Sequence changes in a minibinder against a cupin type-1 domain-containing protein

The binder covered a surface of the target made up of strands rich in charged side chains and of neighbouring loops that carry prolines. The target was a cupin type-1 domain-containing protein from Acidobacteriota, and the binder was a helical minibinder of 88 residues. All structures and effects described here came from computation, and none was measured experimentally.

Target sequence: MHRKLLLFTFITLTFTASSFAQRAPSVASKPVVVKTKQQVTDMYRELEKKDGNTNVDIVPQPGTQMRVALFHDTKREGDNFELHDGSDDIYYVLEGKATLYLGGSLSEPKEISPGEWRSKTATGGNQVAIAKGDLIVVPRGTVHQRTVTGKGFSMILIKVFAETAKP

Starting binder sequence: MASKLDEFSDEEIVDALMNSPSMLAVAERLGVSQEELKEYVREAAKNPDFRAKLDGYYAGDPAARLRAAREGQWLDELADILEEALDE

Predicted complex (target, then binder):
Amino acid sequence: MHRKLLLFTFITLTFTASSFAQRAPSVASKPVVVKTKQQVTDMYRELEKKDGNTNVDIVPQPGTQMRVALFHDTKREGDNFELHDGSDDIYYVLEGKATLYLGGSLSEPKEISPGEWRSKTATGGNQVAIAKGDLIVVPRGTVHQRTVTGKGFSMILIKVFAETAKP
Amino acid sequence: MASKLDEFSDEEIVDALMNSPSMLAVAERLGVSQEELKEYVREAAKNPDFRAKLDGYYAGDPAARLRAAREGQWLDELADILEEALDE
């Protein structure tokens, strides 16, 4: 019974060596970005000064799976319906109100660029009112359209991609 | 109206547009600002010959088109620019 110390030692050494050798935490490949509430506010106030519907990237971070942008709409009516094959959208409303058509199918869909579908018409979706402080997740493959008829609308848009963009 | 982008062929511009991960990356490759690039593409897309080169970039290679859709963070923005040009 006690003569098994050599076997136990061998098993212990083998297990610890295998477990120790192969694992380490990943190393960040991109810098941390922090935008304060005031910085975000200042950014969309600059967009409000421009004509029409505008946007700006909060950070230009090529080679990531995310795009983070601020959008400002002065007025948005009758836009094409959209569907993204390659990305999910997250909306966070900073100011104003909009109506968001969600779901259903594109009628006569056109692929305008790879994975980017548009149509003048869609069927079978639902309309949702959105306002300041609302968060909306629009998974890839979901038909959507944003309508803005009031006194302007600002949001954070986050797009999440399935693959890391090329460097 | 001279642009630095007039120094490139349409094929070179289309290759940059369809084979880069972001609008910034396209602009850097072509040596212009993103604003200059977006304005140039908006005007160029009014030309059917330019649009045909974009539409045909992945012709016969559906796997490459799928990879582009999964990797191209800015292709939604490109689609918006193309729509604006067609709606005028």

In the starting model, binder Met18, Tyr58, Arg65, Ala68, Ala69 and Leu75 gathered around target Pro114, while acidic residues of binder helix 6 paired with target Arg118 and Lys159. Each mutant was built on and compared with the baseline, the best design up to that point.

The A25E/R65K/Q73R mutant was predicted to bind more strongly than the starting design. In binder helix 2, Glu25 reached target Pro62, where alanine had made no stable contact. Lys65 in helix 5 preserved the salt bridge to target Glu111. Loop residue Arg73 lost the glutamine's hydrogen bond to the backbone of target Thr64 and only grazed Phe161 and Ala165. The new packing may have outweighed that loss, although no change was tested alone. All three were carried forward.

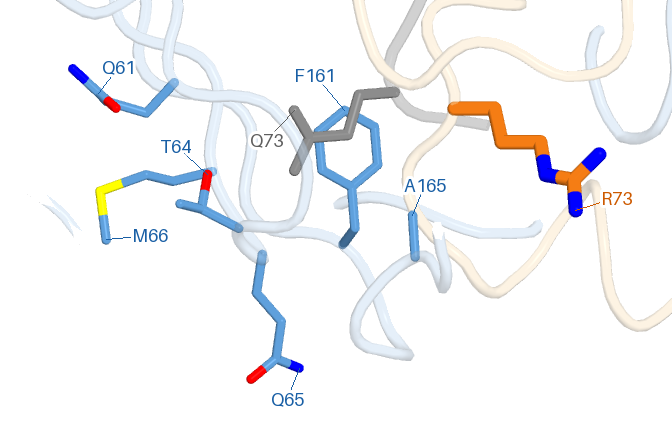
Q73R near target Thr64, Phe161 and Ala165, with the old side chain in gray, the new one in orange and target residues in blue. Dashes in these pictures mark polar contacts in a single prediction; the text goes by what most predictions agree on, which may be fewer bonds.

Introducing S22A/L75N sharply decreased the predicted affinity, and no reliable binding pose was found. Of these binder loop residues, Ser22 had made no stable contact, whereas Leu75 had rested on target Pro114 and hydrogen-bonded through its backbone to target Ser113. A polar asparagine may have been a poor neighbour for the proline ring.

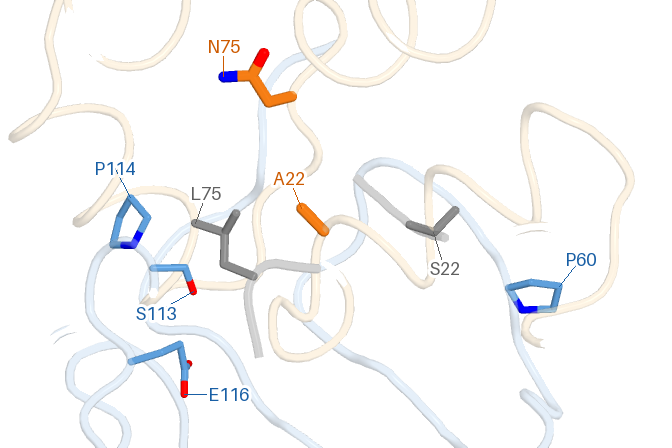
L75N and S22A overlaid on the baseline pose, with target Pro60, Ser113, Pro114 and Glu116.

In the L24K/E71F/D87E mutant, modelled recognition of the target was far poorer, and the binder could not be placed with confidence. Binder Leu24 had lain against target Pro60, and binder Glu71 against target Glu163 and Ala165, while binder Asp87 had been peripheral. Either a charge at a nonpolar contact or a bulky ring in helix 5 could have been responsible.

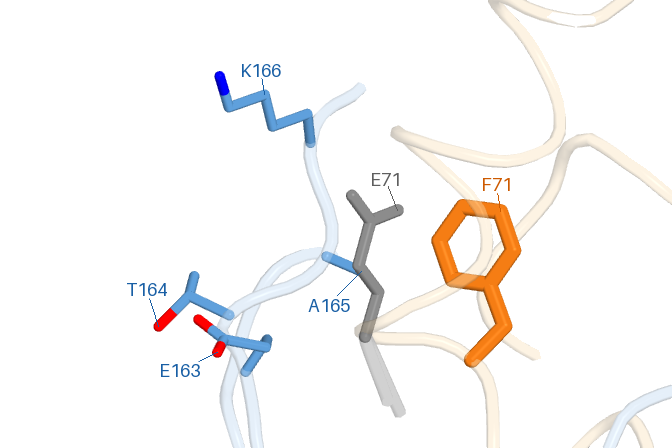
E71F overlaid on the baseline pose, with target Glu163, Ala165 and Lys166.

The W74P/L75P mutant was expected to bind much more strongly, and it became the baseline. In the binder loop before helix 6, Trp74 had lacked a stable contact, but Pro74 settled against target Ser113 and Pro114. Pro75 gave up the leucine's contacts with those residues. The pose shifted, and binder Asp76 lost both its salt bridge to target Arg118 and its unfavorable proximity to target Glu82. Consecutive prolines restrict a backbone, so they may have held the loop in a shape suited to this surface.

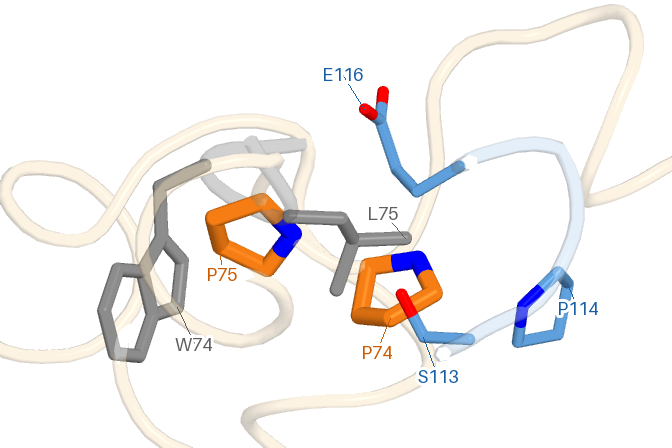
W74P and L75P beside target Ser113, Pro114 and Glu116.

Introducing R70D/D76E lowered the computed affinity. Binder Arg70 in helix 5 had only brushed the target, whereas Asp70 formed backbone hydrogen bonds with target Ala162 and Glu163. Binder Glu76 kept the salt bridge to target Lys159 but lay near Glu82 as well as Glu116. Repulsion among acidic groups, together with lost packing on target Pro62 and Ile112, may have outweighed the new bonds.

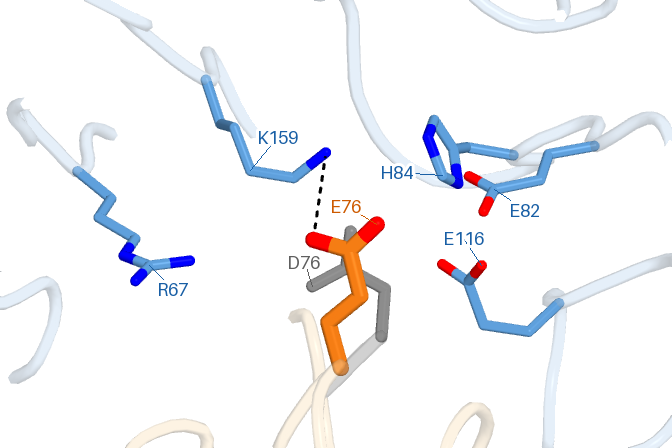
D76E among target Arg67, Glu82, His84, Glu116 and Lys159.

With R70D/L86E, predicted recognition fell far below the baseline, and no dependable pose emerged. Binder Leu86, near the end of helix 6, had lightly touched target Ile112. Since the previous mutant had retained a pose with Asp70, a carboxylate beside this nonpolar residue was a plausible additional cost.

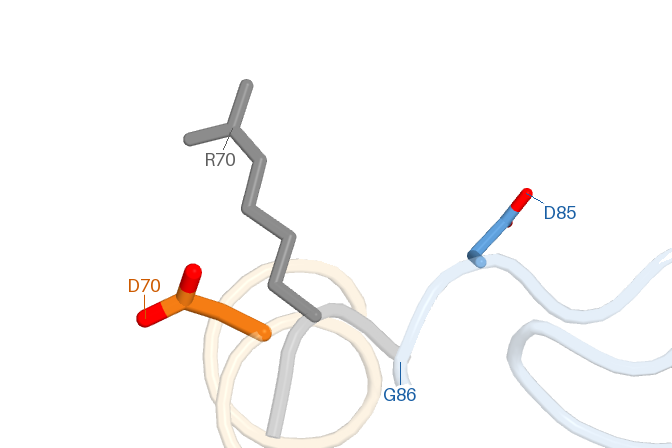
R70D overlaid on the baseline pose, with target Asp85 and Gly86.

The A68N/R70L mutant was predicted to bind far more weakly and yielded no convincing complex. Binder Ala68 had sat at the edge of target Pro114, where asparagine may have been too large or polar. Leucine at binder position 70 also removed a positive charge near target Asp85.

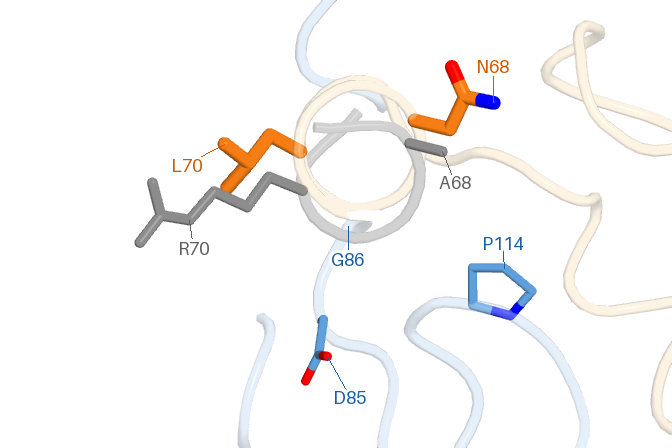
R70L and A68N overlaid on the baseline pose, with target Asp85, Gly86 and Pro114.

Introducing E25D/L86R greatly reduced the modelled affinity and left the pose uncertain. Binder Glu25 had contacted target Pro62 and Ala165 and hydrogen-bonded to the backbone of Gly63, which the shorter aspartate might not reach. Binder Arg86 would have put a charge near target Ile112.

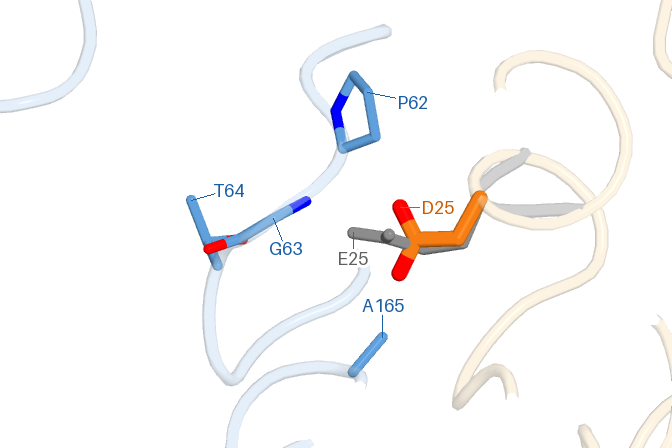
E25D overlaid on the baseline pose, with target Pro62, Gly63 and Ala165.

In the R29Y/R70H/D80W mutant, computed recognition was much poorer, with no reliable placement. Arg29 in binder helix 2 had hydrogen-bonded to the backbone of target Lys166, and Asp80 in helix 6 had paired with target Arg118. Aromatic rings were unlikely to reproduce these interactions, and the contribution of binder His70 could not be separated.

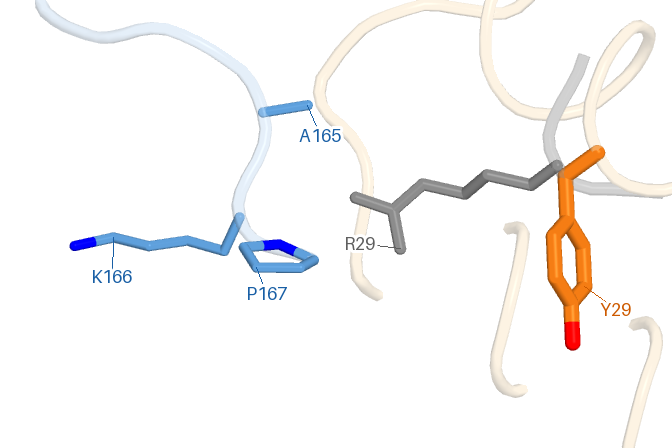
R29Y overlaid on the baseline pose, with target Ala165, Lys166 and Pro167.

The R29E/P74W/D87E mutant was expected to show much weaker binding. Binder Glu29 lost the bond to target Lys166, and binder Glu87 merely skimmed target Asn80. The restored binder Trp74 still lay against target Ser113 and Pro114, so any cost at that position may have come from greater loop flexibility.

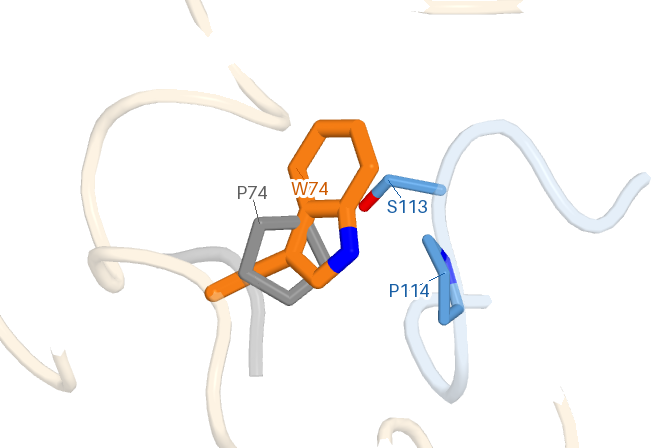
P74W beside target Ser113 and Pro114.

Introducing R29L/E71Y caused a large drop in predicted affinity. Binder Tyr71 stayed against target Glu163 and removed a pairing of like charges, but binder Leu29 made no lasting contact. As in the preceding mutant, the bond to target Lys166 disappeared and binder Leu24 left target Pro62, suggesting that Arg29 helped to position helix 2.

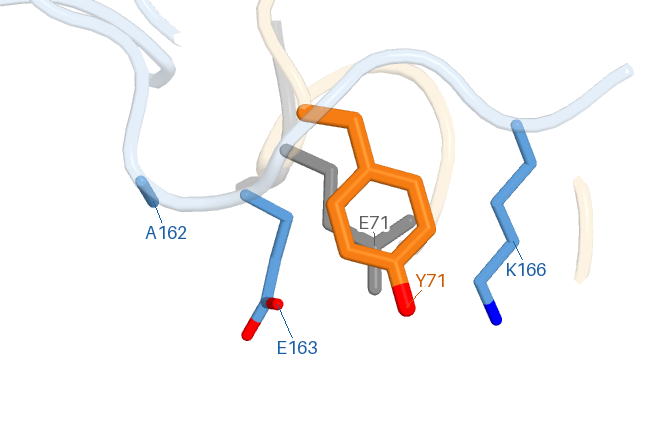
E71Y beside target Ala162, Glu163 and Lys166.

In the S20H/L82F mutant, predicted recognition improved, and both changes entered the baseline. Binder loop position 20 made no stable contact before or after. In helix 6, Phe82 lay on target Ser113, whereas leucine had lain on Ile112. Elsewhere, Arg51 in binder helix 4 gained a hydrogen bond to the backbone of target Ile112, and binder Ala68 closed onto target Pro114. These adjustments may explain the gain, although other contacts were lost, including a salt bridge from binder Glu77 to target Arg67.

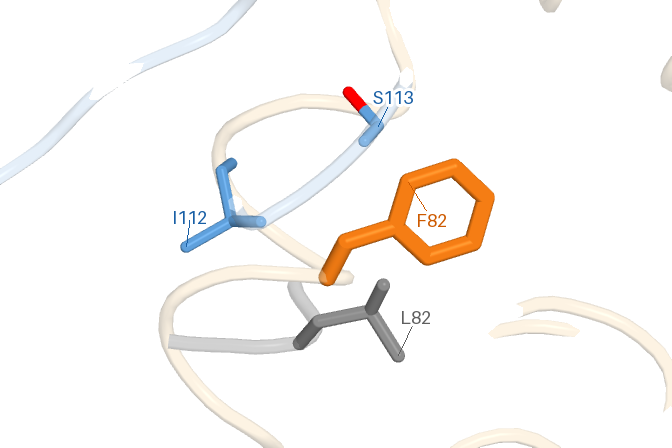
L82F beside target Ile112 and Ser113.

The Y58F/L66Q/R73K mutant was computed to bind far more weakly and could not be positioned reliably. Tyr58 in binder helix 4 had rested on target Pro114, while binder Leu66 and Arg73 had made only glancing contacts. The contacts did not explain so large a loss.

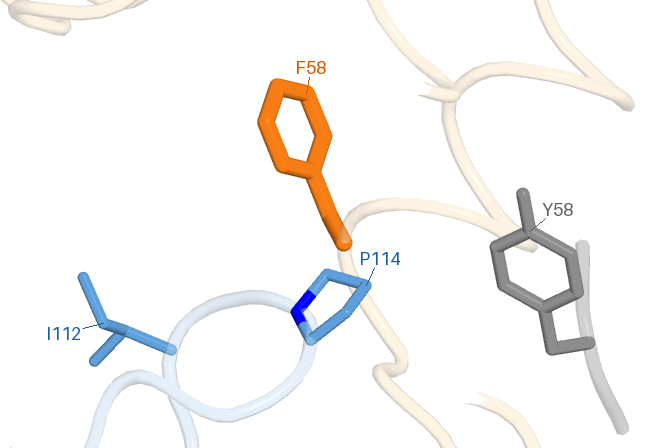
Y58F overlaid on the baseline pose, with target Ile112 and Pro114.

Introducing M18Q/A69R strongly decreased the expected affinity, leaving no credible pose. Met18 in binder helix 1 and Ala69 in helix 5 had both touched target Pro114. A polar amide and a long charged side chain probably suited this nonpolar cluster poorly.

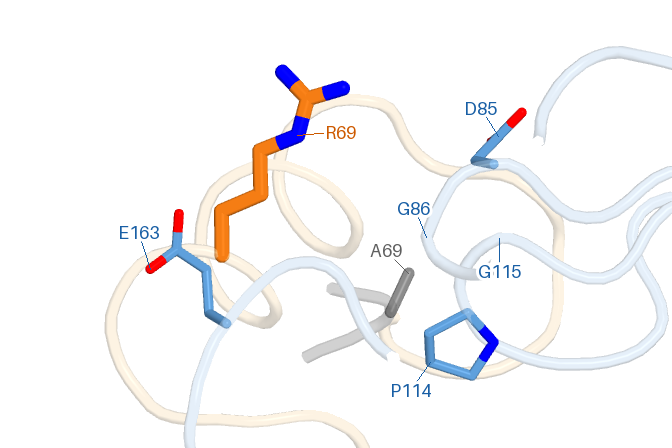
A69R overlaid on the baseline pose, with target Asp85, Pro114 and Glu163.

With K65A/E77D, modelled recognition was poorer than in the baseline. Binder Ala65 lost the salt bridge to target Glu111 and scarcely reached Pro114. In binder helix 6, Asp77 remained near the like charge of target Asp57 but no longer rested against Arg67. Either shortening could have contributed.

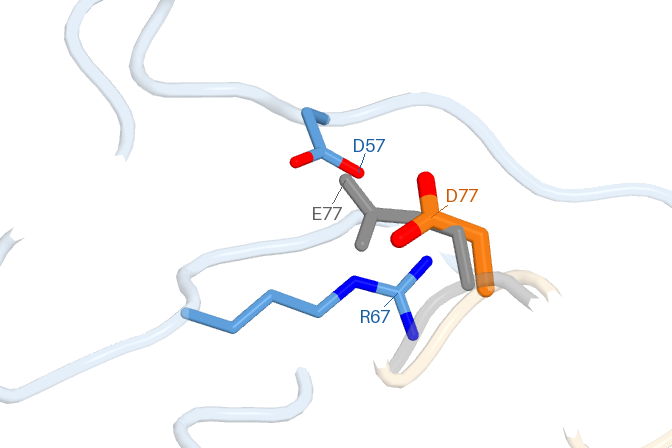
E77D beside target Asp57 and Arg67.

The R51N/K65L/A69M mutant was predicted to bind much more weakly, and its pose was unresolved. The changes removed the binder side chains that had bonded to target Glu111 and the Ile112 backbone. Methionine may also have crowded target Pro114, where binder Ala69 had fitted.

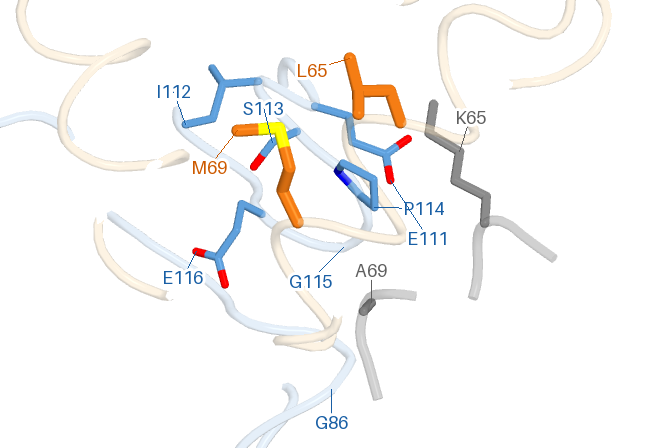
K65L and A69M overlaid on the baseline pose, with target Glu111, Ile112 and Pro114.

Introducing L66V/D76E decreased the computed affinity. Val66 in binder helix 5 lost a marginal contact with target Asp85. Binder Glu76 exchanged a salt bridge with target Arg67 for one with Lys159 and, as before, approached Glu82. The longer acid may therefore have added repulsion. Binder Arg51 also lost its hydrogen bond.

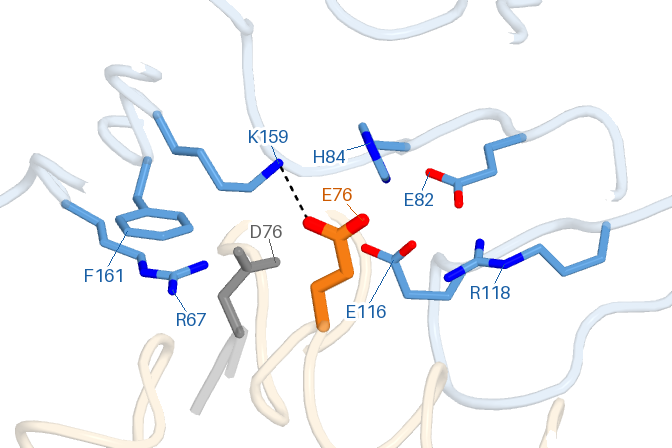
D76E among target Arg67, Glu82, Glu116 and Lys159.

In the E77I/F82S mutant, predicted recognition was far poorer. Binder Ile77 lost contact with target Arg67, and the small Ser82 only grazed target Ile112. The pose shifted, separating binder Glu25, Arg51 and Ala68 from their partners, which suggested that helix 6 helped to seat the rest of the binder.

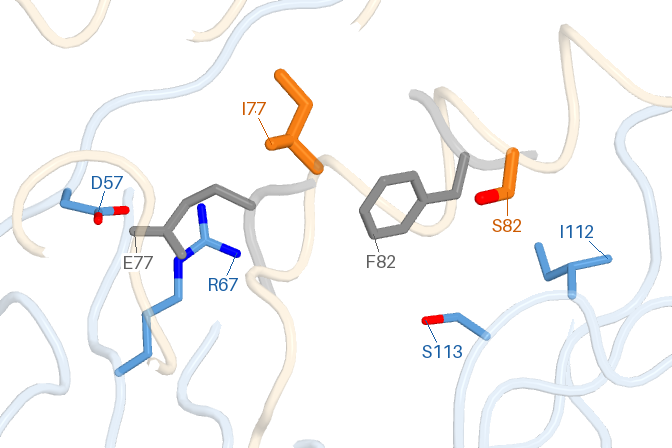
E77I and F82S with target Asp57, Arg67, Ile112 and Ser113.

The best design overall carried S20H/A25E/R65K/Q73R/W74P/L75P/L82F. It was predicted to bind far more strongly than the starting design, and its interface was modelled with confidence.

Final binder sequence: MASKLDEFSDEEIVDALMNHPSMLEVAERLGVSQEELKEYVREAAKNPDFRAKLDGYYAGDPAAKLRAAREGRPPDELADIFEEALDE

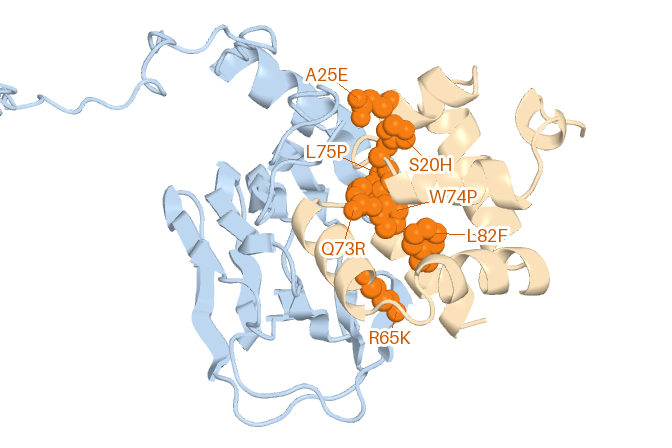
The final complex, with the target in pale blue, the binder in pale orange and side chains that differ from the start as orange spheres.

Taken together, the predictions favored a binder that surrounded target Pro114 with largely nonpolar groups: Met18, Tyr58, the small Ala68 and Ala69, and Pro74 in a two-proline loop. Beside this cluster, they favored a positive side chain at binder position 65 for target Glu111, the hydrogen-bond donor Arg51 for the target Ile112 backbone, and hydrophobic Phe82 and Leu86 for target Ser113 and Ile112. Binder Leu24 and Glu25 covered target Pro62. Among the charged contacts, binder Asp76 and Glu77 met target Arg67, binder Glu83 paired with target Arg118, and binder Arg70 paired with target Glu163.

The predictions disfavored larger residues at binder positions 68 and 69, a charge at 86, a longer acid at 76, a small polar residue at 82, and replacement of Arg70 or Arg29, although the latter was not among the final contacts. Because every mutant combined changes, these preferences for individual positions remained inferences.